Mutations in a minibinder designed against a bacterial protein phosphatase

The starting design was a 77-residue, three-helix minibinder that rested its first and third helices against serine/threonine protein phosphatase 1 from the Bacteroidota/Chlorobiota group. All structures and effects on binding were computed, and none was tested experimentally.

Target sequence: MKALIEELSPFYDRTFVFVGDYIDRGPDSRGVVDFLLEFREKVNCIFLRGNHEQMMLDALGGGDRQLWLMNGGRTTIHSYDHDGQQVEFPKEHMQFYRDTILYYDTEDYFFVHAGISPAKTIKESLKDKNEMQDFLWIRSHLKAIEKPWEKTVVFGHTPRPQPIRKTKMIGIDTGCVYNRNGYRKLTAVKLPEEEFIVQPRVD

Starting design: PDYREIARYYRKQLRRQARRLRSSRDEELKADLRLKQRNLRHAYGVFQRAKGTEAEPDAISDLYGAFAAALPVLAQP

Computed backbone of the complex, before any changes:
């Protein structure tokens, strides 16, 4: 993450939109959030909520813990464990997670973690409270040929070996934490240019 | 992934869903719960067949999404 963001330093006068999944997927979830908290003091940032942040917030709020733990939550807990005592999340980290938003709607682009239903307009999806599951988890929109969306939807969540650019669709998840061939990259897109910047994982 | 943990969680969620269906009088809620249960069973079947293959990561992702959809989204006092 740091390497890609440093490469983008000529563009720090722009807004940076982060599409979620800051935790669970790598070995240092705490370090990612520490960095983002510092970075947001220098650059205008929008932090979207990913499915992993929602699973953690649900678990910490008394909901189901097991789905989160099975889906990588143990690595996040370990990143906050200093000396084997009960892990407590710093208040600024908890506030960071609570302040994440489900979507960021602009004139030309709609930003969301996973996507939206290909059967509805963006306006219709925003009115349907049951569509928030799609905002966090949908993968089926990738197969849709026709999409009634009023603007281009920008998303992550579903790893691909290459970023996606299709009609009304930009996907930037390139599997940074995956060890599969052709993955292991972190991708940013510059808008409105629609130029992808890909940083291979450096470990 | 821990296949036994996933299987135990799956069985737990099926039991939870069955209790919710028996206790509800809201037909719209019951119809929604039945749909989510069918989707969960389908996703688990796909996952079972995908174990140890290149399809497993996608199948697990779909299964976890189906688990999430089946949970009470807010349920907190």

On binder helix 1, Y9 lay against target D64, Q66, L67 and M70, flanked by salt bridges from E5 to target R74 and from R16 to target D64. On helix 3, Y64, F67 and A68 covered a largely hydrophobic patch around target L67 and W137, while D58 and D62 paired with target R139. Residues belong to the binder unless identified as the target's.

The first mutant, I6→Y, replaced a helix 1 residue that only grazed target M70. Predicted affinity decreased sharply, and the binder could not be placed reliably. The aromatic ring may have been too bulky for this edge of the interface.

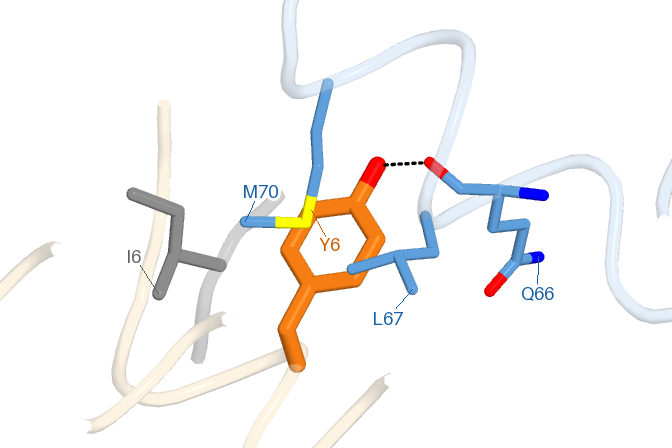
I6→Y near target Q66, L67 and M70, with the old side chain in gray, the new one in orange and target residues in blue. Throughout, dashed lines are the polar contacts of just the one model drawn; the text goes by what most predictions agree on, which may be fewer bonds.

Y9→S, P57→M and L71→V were tried together. Y9 had hydrogen-bonded to target D64, which L71 also touched, and P57 had brushed target R180. A large decrease in predicted affinity followed, with no dependable model of the complex. Losing the tyrosine ring was a plausible cause, though the mutations were not separated.

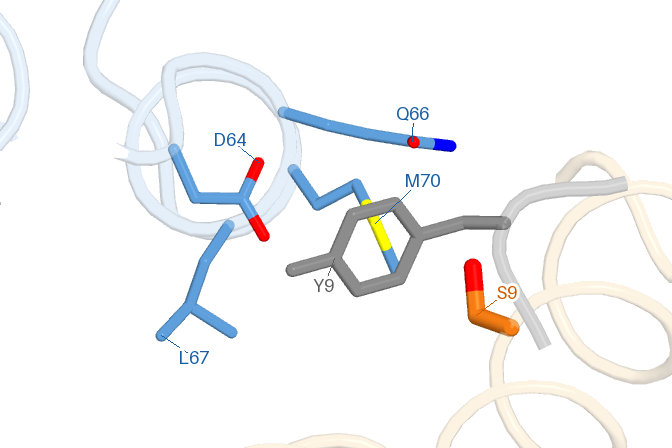
Y9→S beside target D64, Q66, L67 and M70.

The next mutant combined Q13→L, Y64→R and Q76→R. Y64 had rested on target L67, M70, N71 and W137, Q13 had skimmed target D64, and Q76 had no lasting contact. Predicted affinity was essentially unchanged, so the starting design was kept. R64 stayed against target W137 and hydrogen-bonded to target N71, but approached the like-charged target R25. K12 gained a hydrogen bond to target Q66, and gains and losses may have balanced.

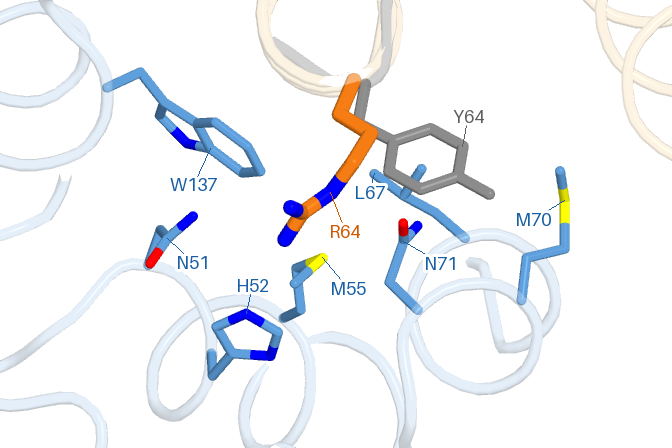
Y64→R among target residues including L67, M70, N71 and W137.

E5→K reversed the charge of a residue that had paired with target R74, hydrogen-bonded to target Q66 and touched target M70. Predicted affinity decreased. The lysine lost these contacts and sat close to the target arginine, probably turning attraction into repulsion.

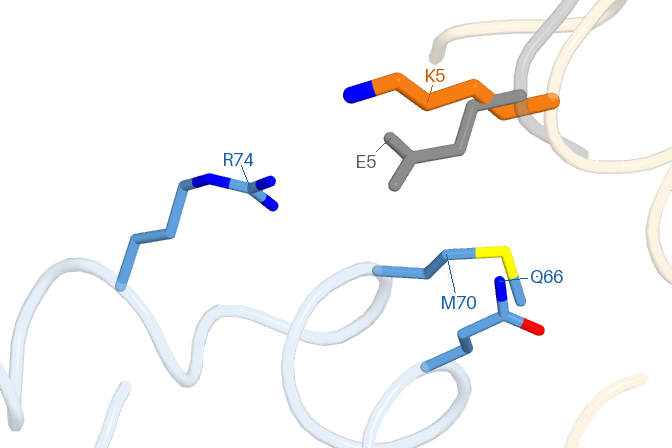
E5→K with target Q66, M70 and R74.

A7→G, P57→D and Q76→R altered helix 1, helix 3 and the terminal loop, respectively. Of the old residues, only P57 had reached the target, lightly touching its R180. Predicted affinity increased, making this the best design so far. D57 formed a salt bridge with target R180, and R76 lay against target M132. Either contact could have helped by extending the interface.

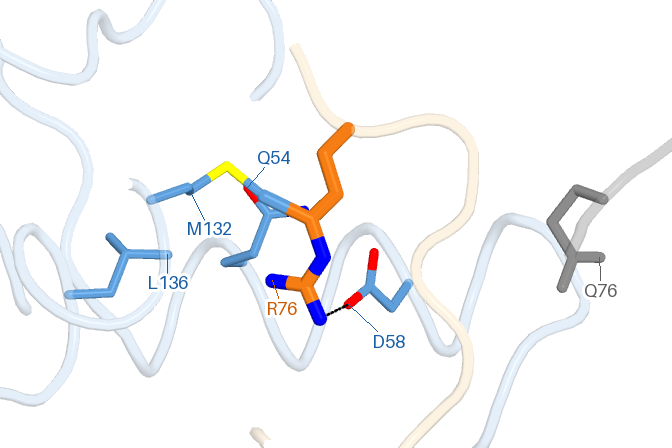
Q76→R near target Q54, D58, M132 and L136, with the old binder overlaid on the new pose.

On this new background came E5→Q, Y64→H and G65→S. E5 had paired with target R74, Y64 had covered the hydrophobic patch, and the G65 backbone had hydrogen-bonded to target Q133. The mutant showed a steep decrease in predicted affinity and had no reliable pose. The lost charge, the smaller ring or crowding by the added serine side chain could each have contributed.

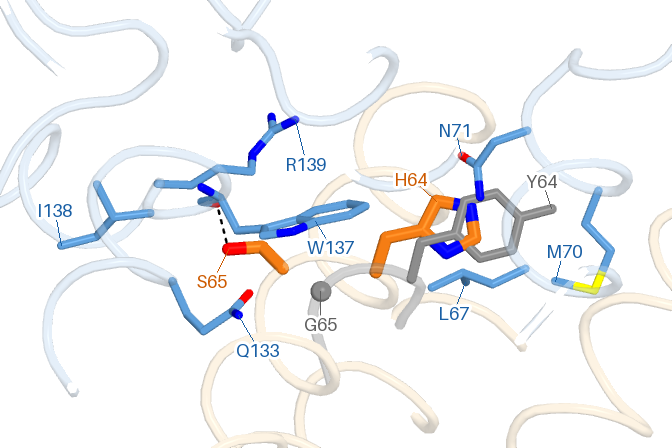
Y64→H and G65→S near target L67, M70, N71, Q133 and W137.

Another mutant carried Q13→N, D62→R and L71→K. D62 had formed a salt bridge with target R139, while L71 and, more faintly, Q13 had touched target D64. The combination decreased predicted affinity. R62 still lay against target R139 but could no longer complement its charge, and K71 only grazed target D58. Both the broken ion pair and the lost leucine packing may have mattered.

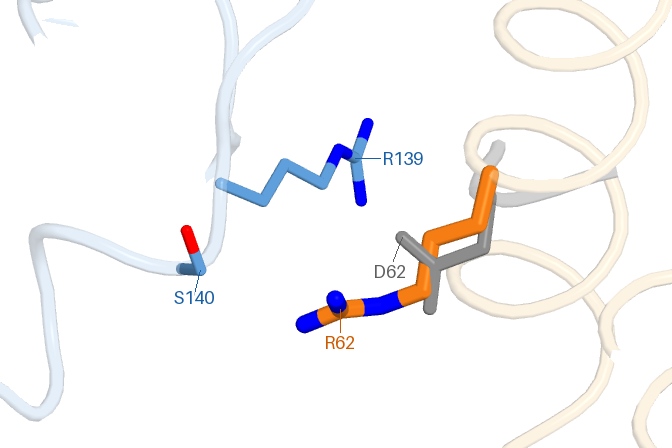
D62→R beside target R139 and S140.

Y3→R and R4→P, at positions without stable target contacts, were combined with R76→Q, which removed the arginine resting on target M132. Predicted affinity decreased here too. None of the new residues engaged the target. The lost loop contact was one possible reason, and proline may also have disturbed the start of helix 1.

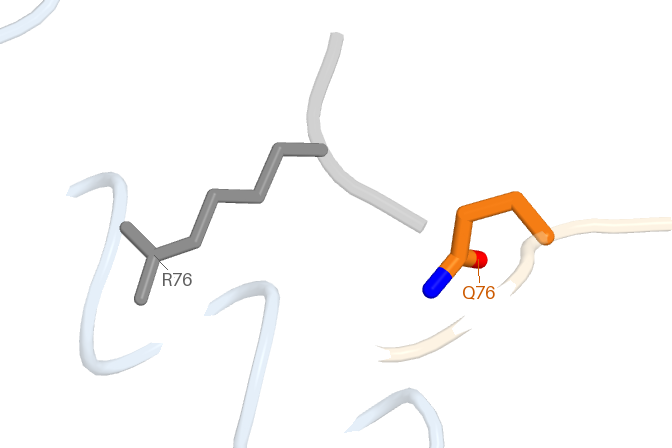
R76→Q with the old binder overlaid on the new pose and no target residue near enough to draw.

I6→Y, Y9→L and A69→H were introduced together. I6 had skimmed target M70, Y9 had spanned target D64, Q66, L67 and M70, and A69 had touched target Q133. The decrease in predicted affinity was large, and the binding pose became uncertain. I6→Y alone had done the same to the starting design, so the effects of its companions could not be judged.

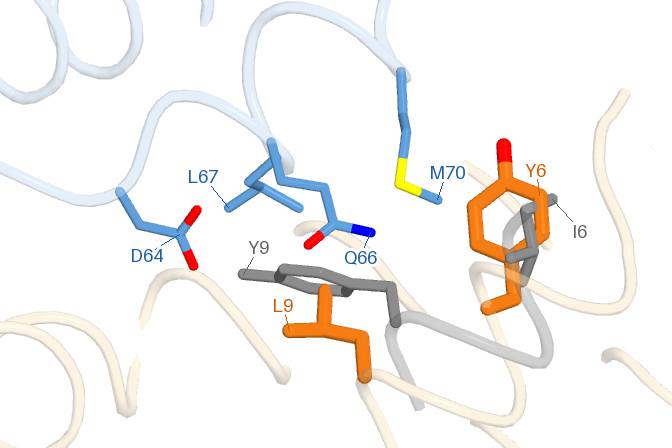
Y9→L and I6→Y with target D64, Q66, L67 and M70.

L21→I changed a helix 1 residue that made no persistent contact with the target. Predicted affinity increased, and the mutation was carried forward. The isoleucine made no such contact either, so the interface did not explain the gain.

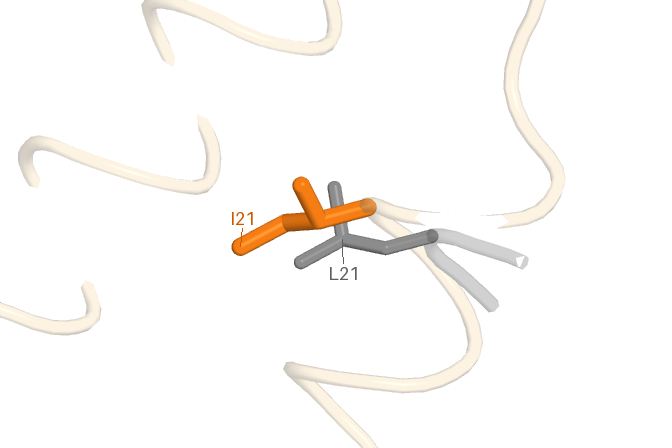
L21→I, with no target residue close enough to show.

Q13→K, D58→Y and A68→M came next. Q13 had grazed target D64, binder D58 had held target R139 through a salt bridge and a backbone hydrogen bond, and A68 had sat against target W137. Predicted affinity decreased greatly, with no trustworthy pose. Tyrosine could not supply the negative charge, and methionine may have been too long for the space beside the target tryptophan.

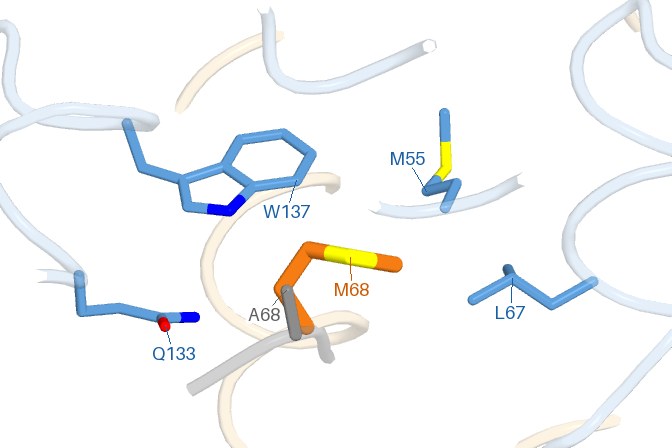
A68→M among target M55, L67, Q133 and W137.

R76→Q was then tested alone. In the best design so far, R76 lightly touched target R49, K129 and M132. The result was a decrease in predicted affinity. Glutamine kept none of these contacts, suggesting that the longer arginine was useful even when loosely engaged.

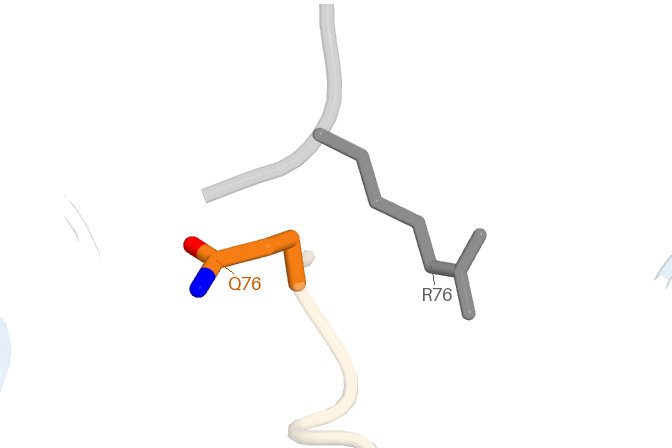
R76→Q, with the old binder superimposed on the new pose and no target residue within drawing range.

Q17→L in helix 1, Q37→R in helix 2 and K51→R in a loop all replaced residues without sustained target contacts. Together they increased predicted affinity, and all were retained. The new side chains also stayed off the target, although E5 regained a hydrogen bond to target Q66 seen in the starting design. Any benefit was presumably indirect and could not be assigned to one mutation.

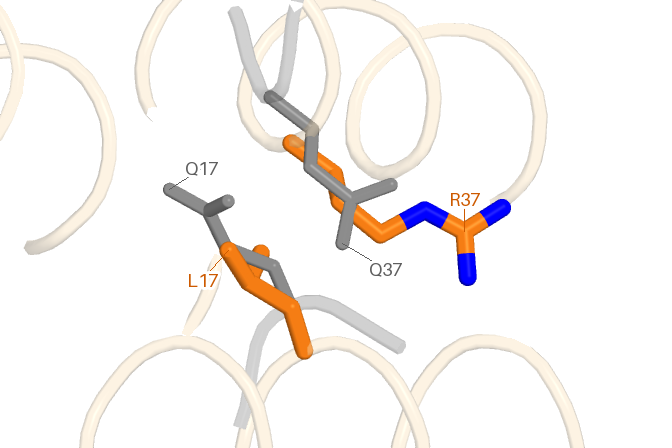
Q17→L and Q37→R, with no target residue near enough to appear.

Y9→M, D57→E and S61→Y affected both contacting helices. Y9 had hydrogen-bonded to target D64, D57 had paired with target R180, and S61 had brushed target W137, R139 and H157. Predicted affinity decreased sharply. M9 still touched target Q66, L67 and M70 but lost target D64, E57 left its salt bridge to hydrogen-bond with target Y178, and Y61 leaned on target R139. Links from E5 to target Q66 and from binder D58 to target R160 also disappeared. The new contacts apparently could not make up for these polar losses.

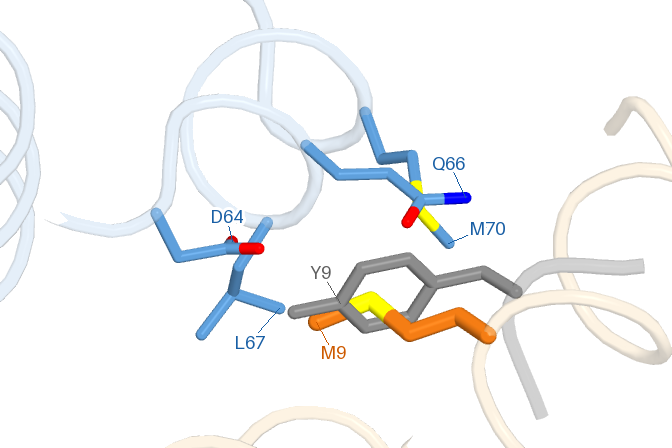
Y9→M against target D64, Q66, L67 and M70.

A69→K put a long, charged side chain where alanine had rested on target Q133. Predicted affinity decreased. K69 formed a salt bridge with target D134, and R76 formed one with target D58, but G65 lost its backbone hydrogen bond to target Q133 and binder D58 lost its pairing with target R160. Accommodating lysine may have shifted helix 3, at a cost greater than the new ion pairs repaid.

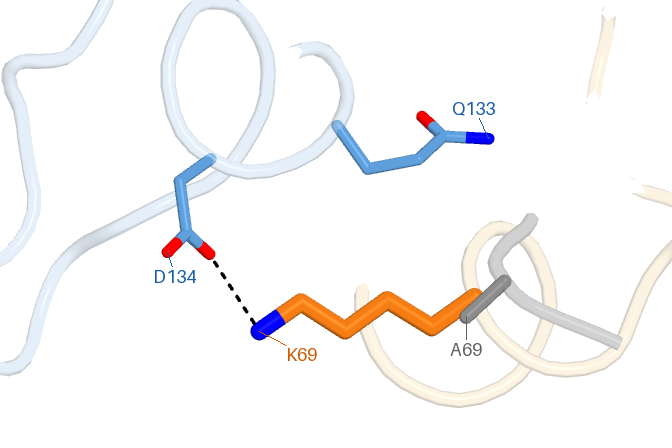
A69→K beside target Q133 and D134.

Y9→R, G65→R and A68→P replaced the tyrosine bonded to target D64 and the small residues lying against target Q133 and W137. This produced a large decrease in predicted affinity, and no pose could be assigned with confidence. Plausible causes included loss of the aromatic ring, crowding at position 65 and disruption of helix 3 by proline.

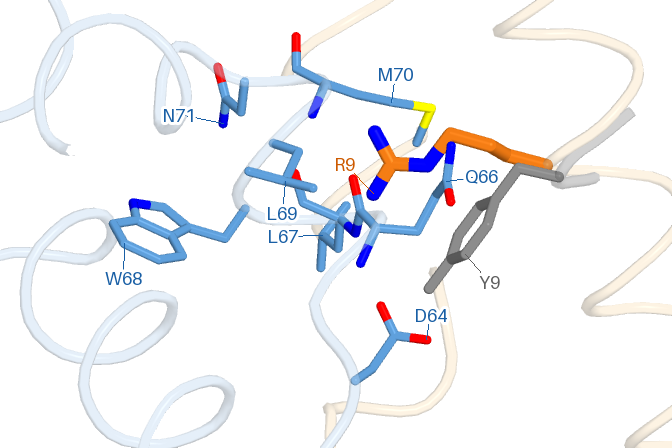
Y9→R near target D64, Q66, L67 and M70, with the mutant overlaid on the earlier design's pose.

D57→M, A70→V and P72→E all lay in helix 3. Only D57 had engaged the target steadily, through its salt bridge to target R180. Predicted affinity stayed about level, and the mutations were not adopted. M57 lay against target Y178 and Y183, E72 grazed target N130 and Q133, and A69 lost its packing on target Q133. Hydrophobic contact with the target tyrosines may have substituted for the ion pair.

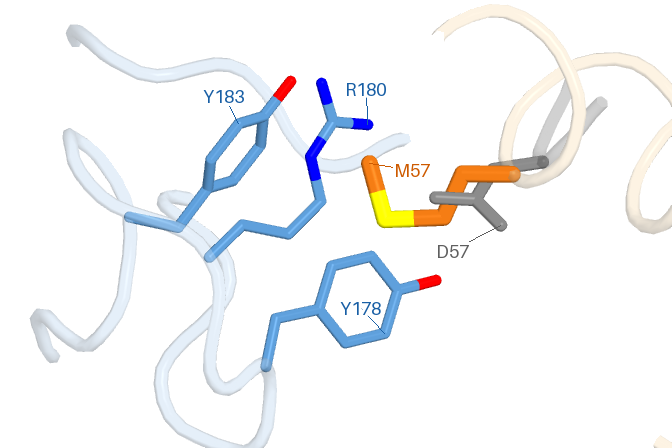
D57→M with target Y178, R180 and Y183.

Y9→H exchanged the ring that had hydrogen-bonded to target D64 and covered target Q66, L67 and M70. Predicted affinity decreased steeply. Histidine kept contact with target Q66 and M70 but not with target D64 or L67. This single mutation suggested that the site depended on tyrosine's longer reach, with a hydroxyl for the aspartate and a more hydrophobic ring for the leucine.

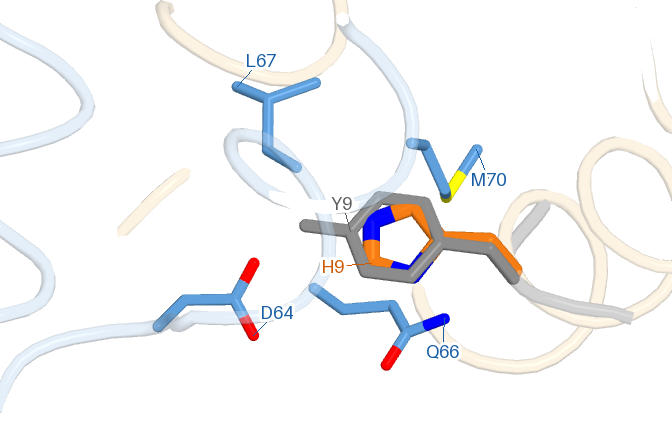
Y9→H beside target D64, Q66, L67 and M70.

The best design overall carried A7→G, Q17→L, L21→I, Q37→R, K51→R, P57→D and Q76→R. Its predicted affinity was far higher than that of the starting design, and its interface was modeled with confidence.

Final design: PDYREIGRYYRKQLRRLARRIRSSRDEELKADLRLKRRNLRHAYGVFQRARGTEAEDDAISDLYGAFAAALPVLARP

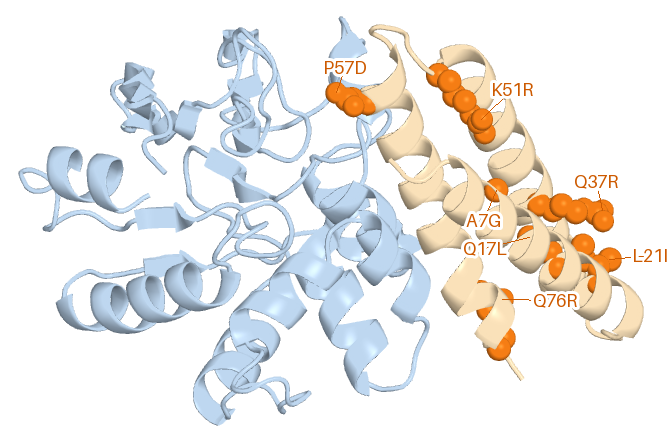
The final complex, with the target in pale blue, the binder in pale orange and side chains that differ from the start as orange spheres.

Against this target, the predictions favored tyrosine at binder position 9, reaching target D64 while covering target L67 and M70. Every mutant that replaced it fared much worse, although only histidine was tested alone. Y64, F67 and L71 supplied further packing, and arginine at position 64 was tolerated in one combination. Acidic side chains suited the surrounding target arginines, with E5 facing target R74, D58 and D62 facing target R139, and D58 also reaching target R160. Position 57 appeared to accept either aspartate for target R180 or methionine for the nearby target tyrosines.

The predictions also favored small residues at positions 65, 68 and 69, where helix 3 passed target Q133 and W137, though only position 69 was tested alone. Arginine was preferred to glutamine at position 76, and isoleucine to leucine at position 21, away from the interface. The changes to avoid were tyrosine at position 6, loss of Y9, positive charges opposite target R74 or R139, and added bulk along the close-fitting face of helix 3.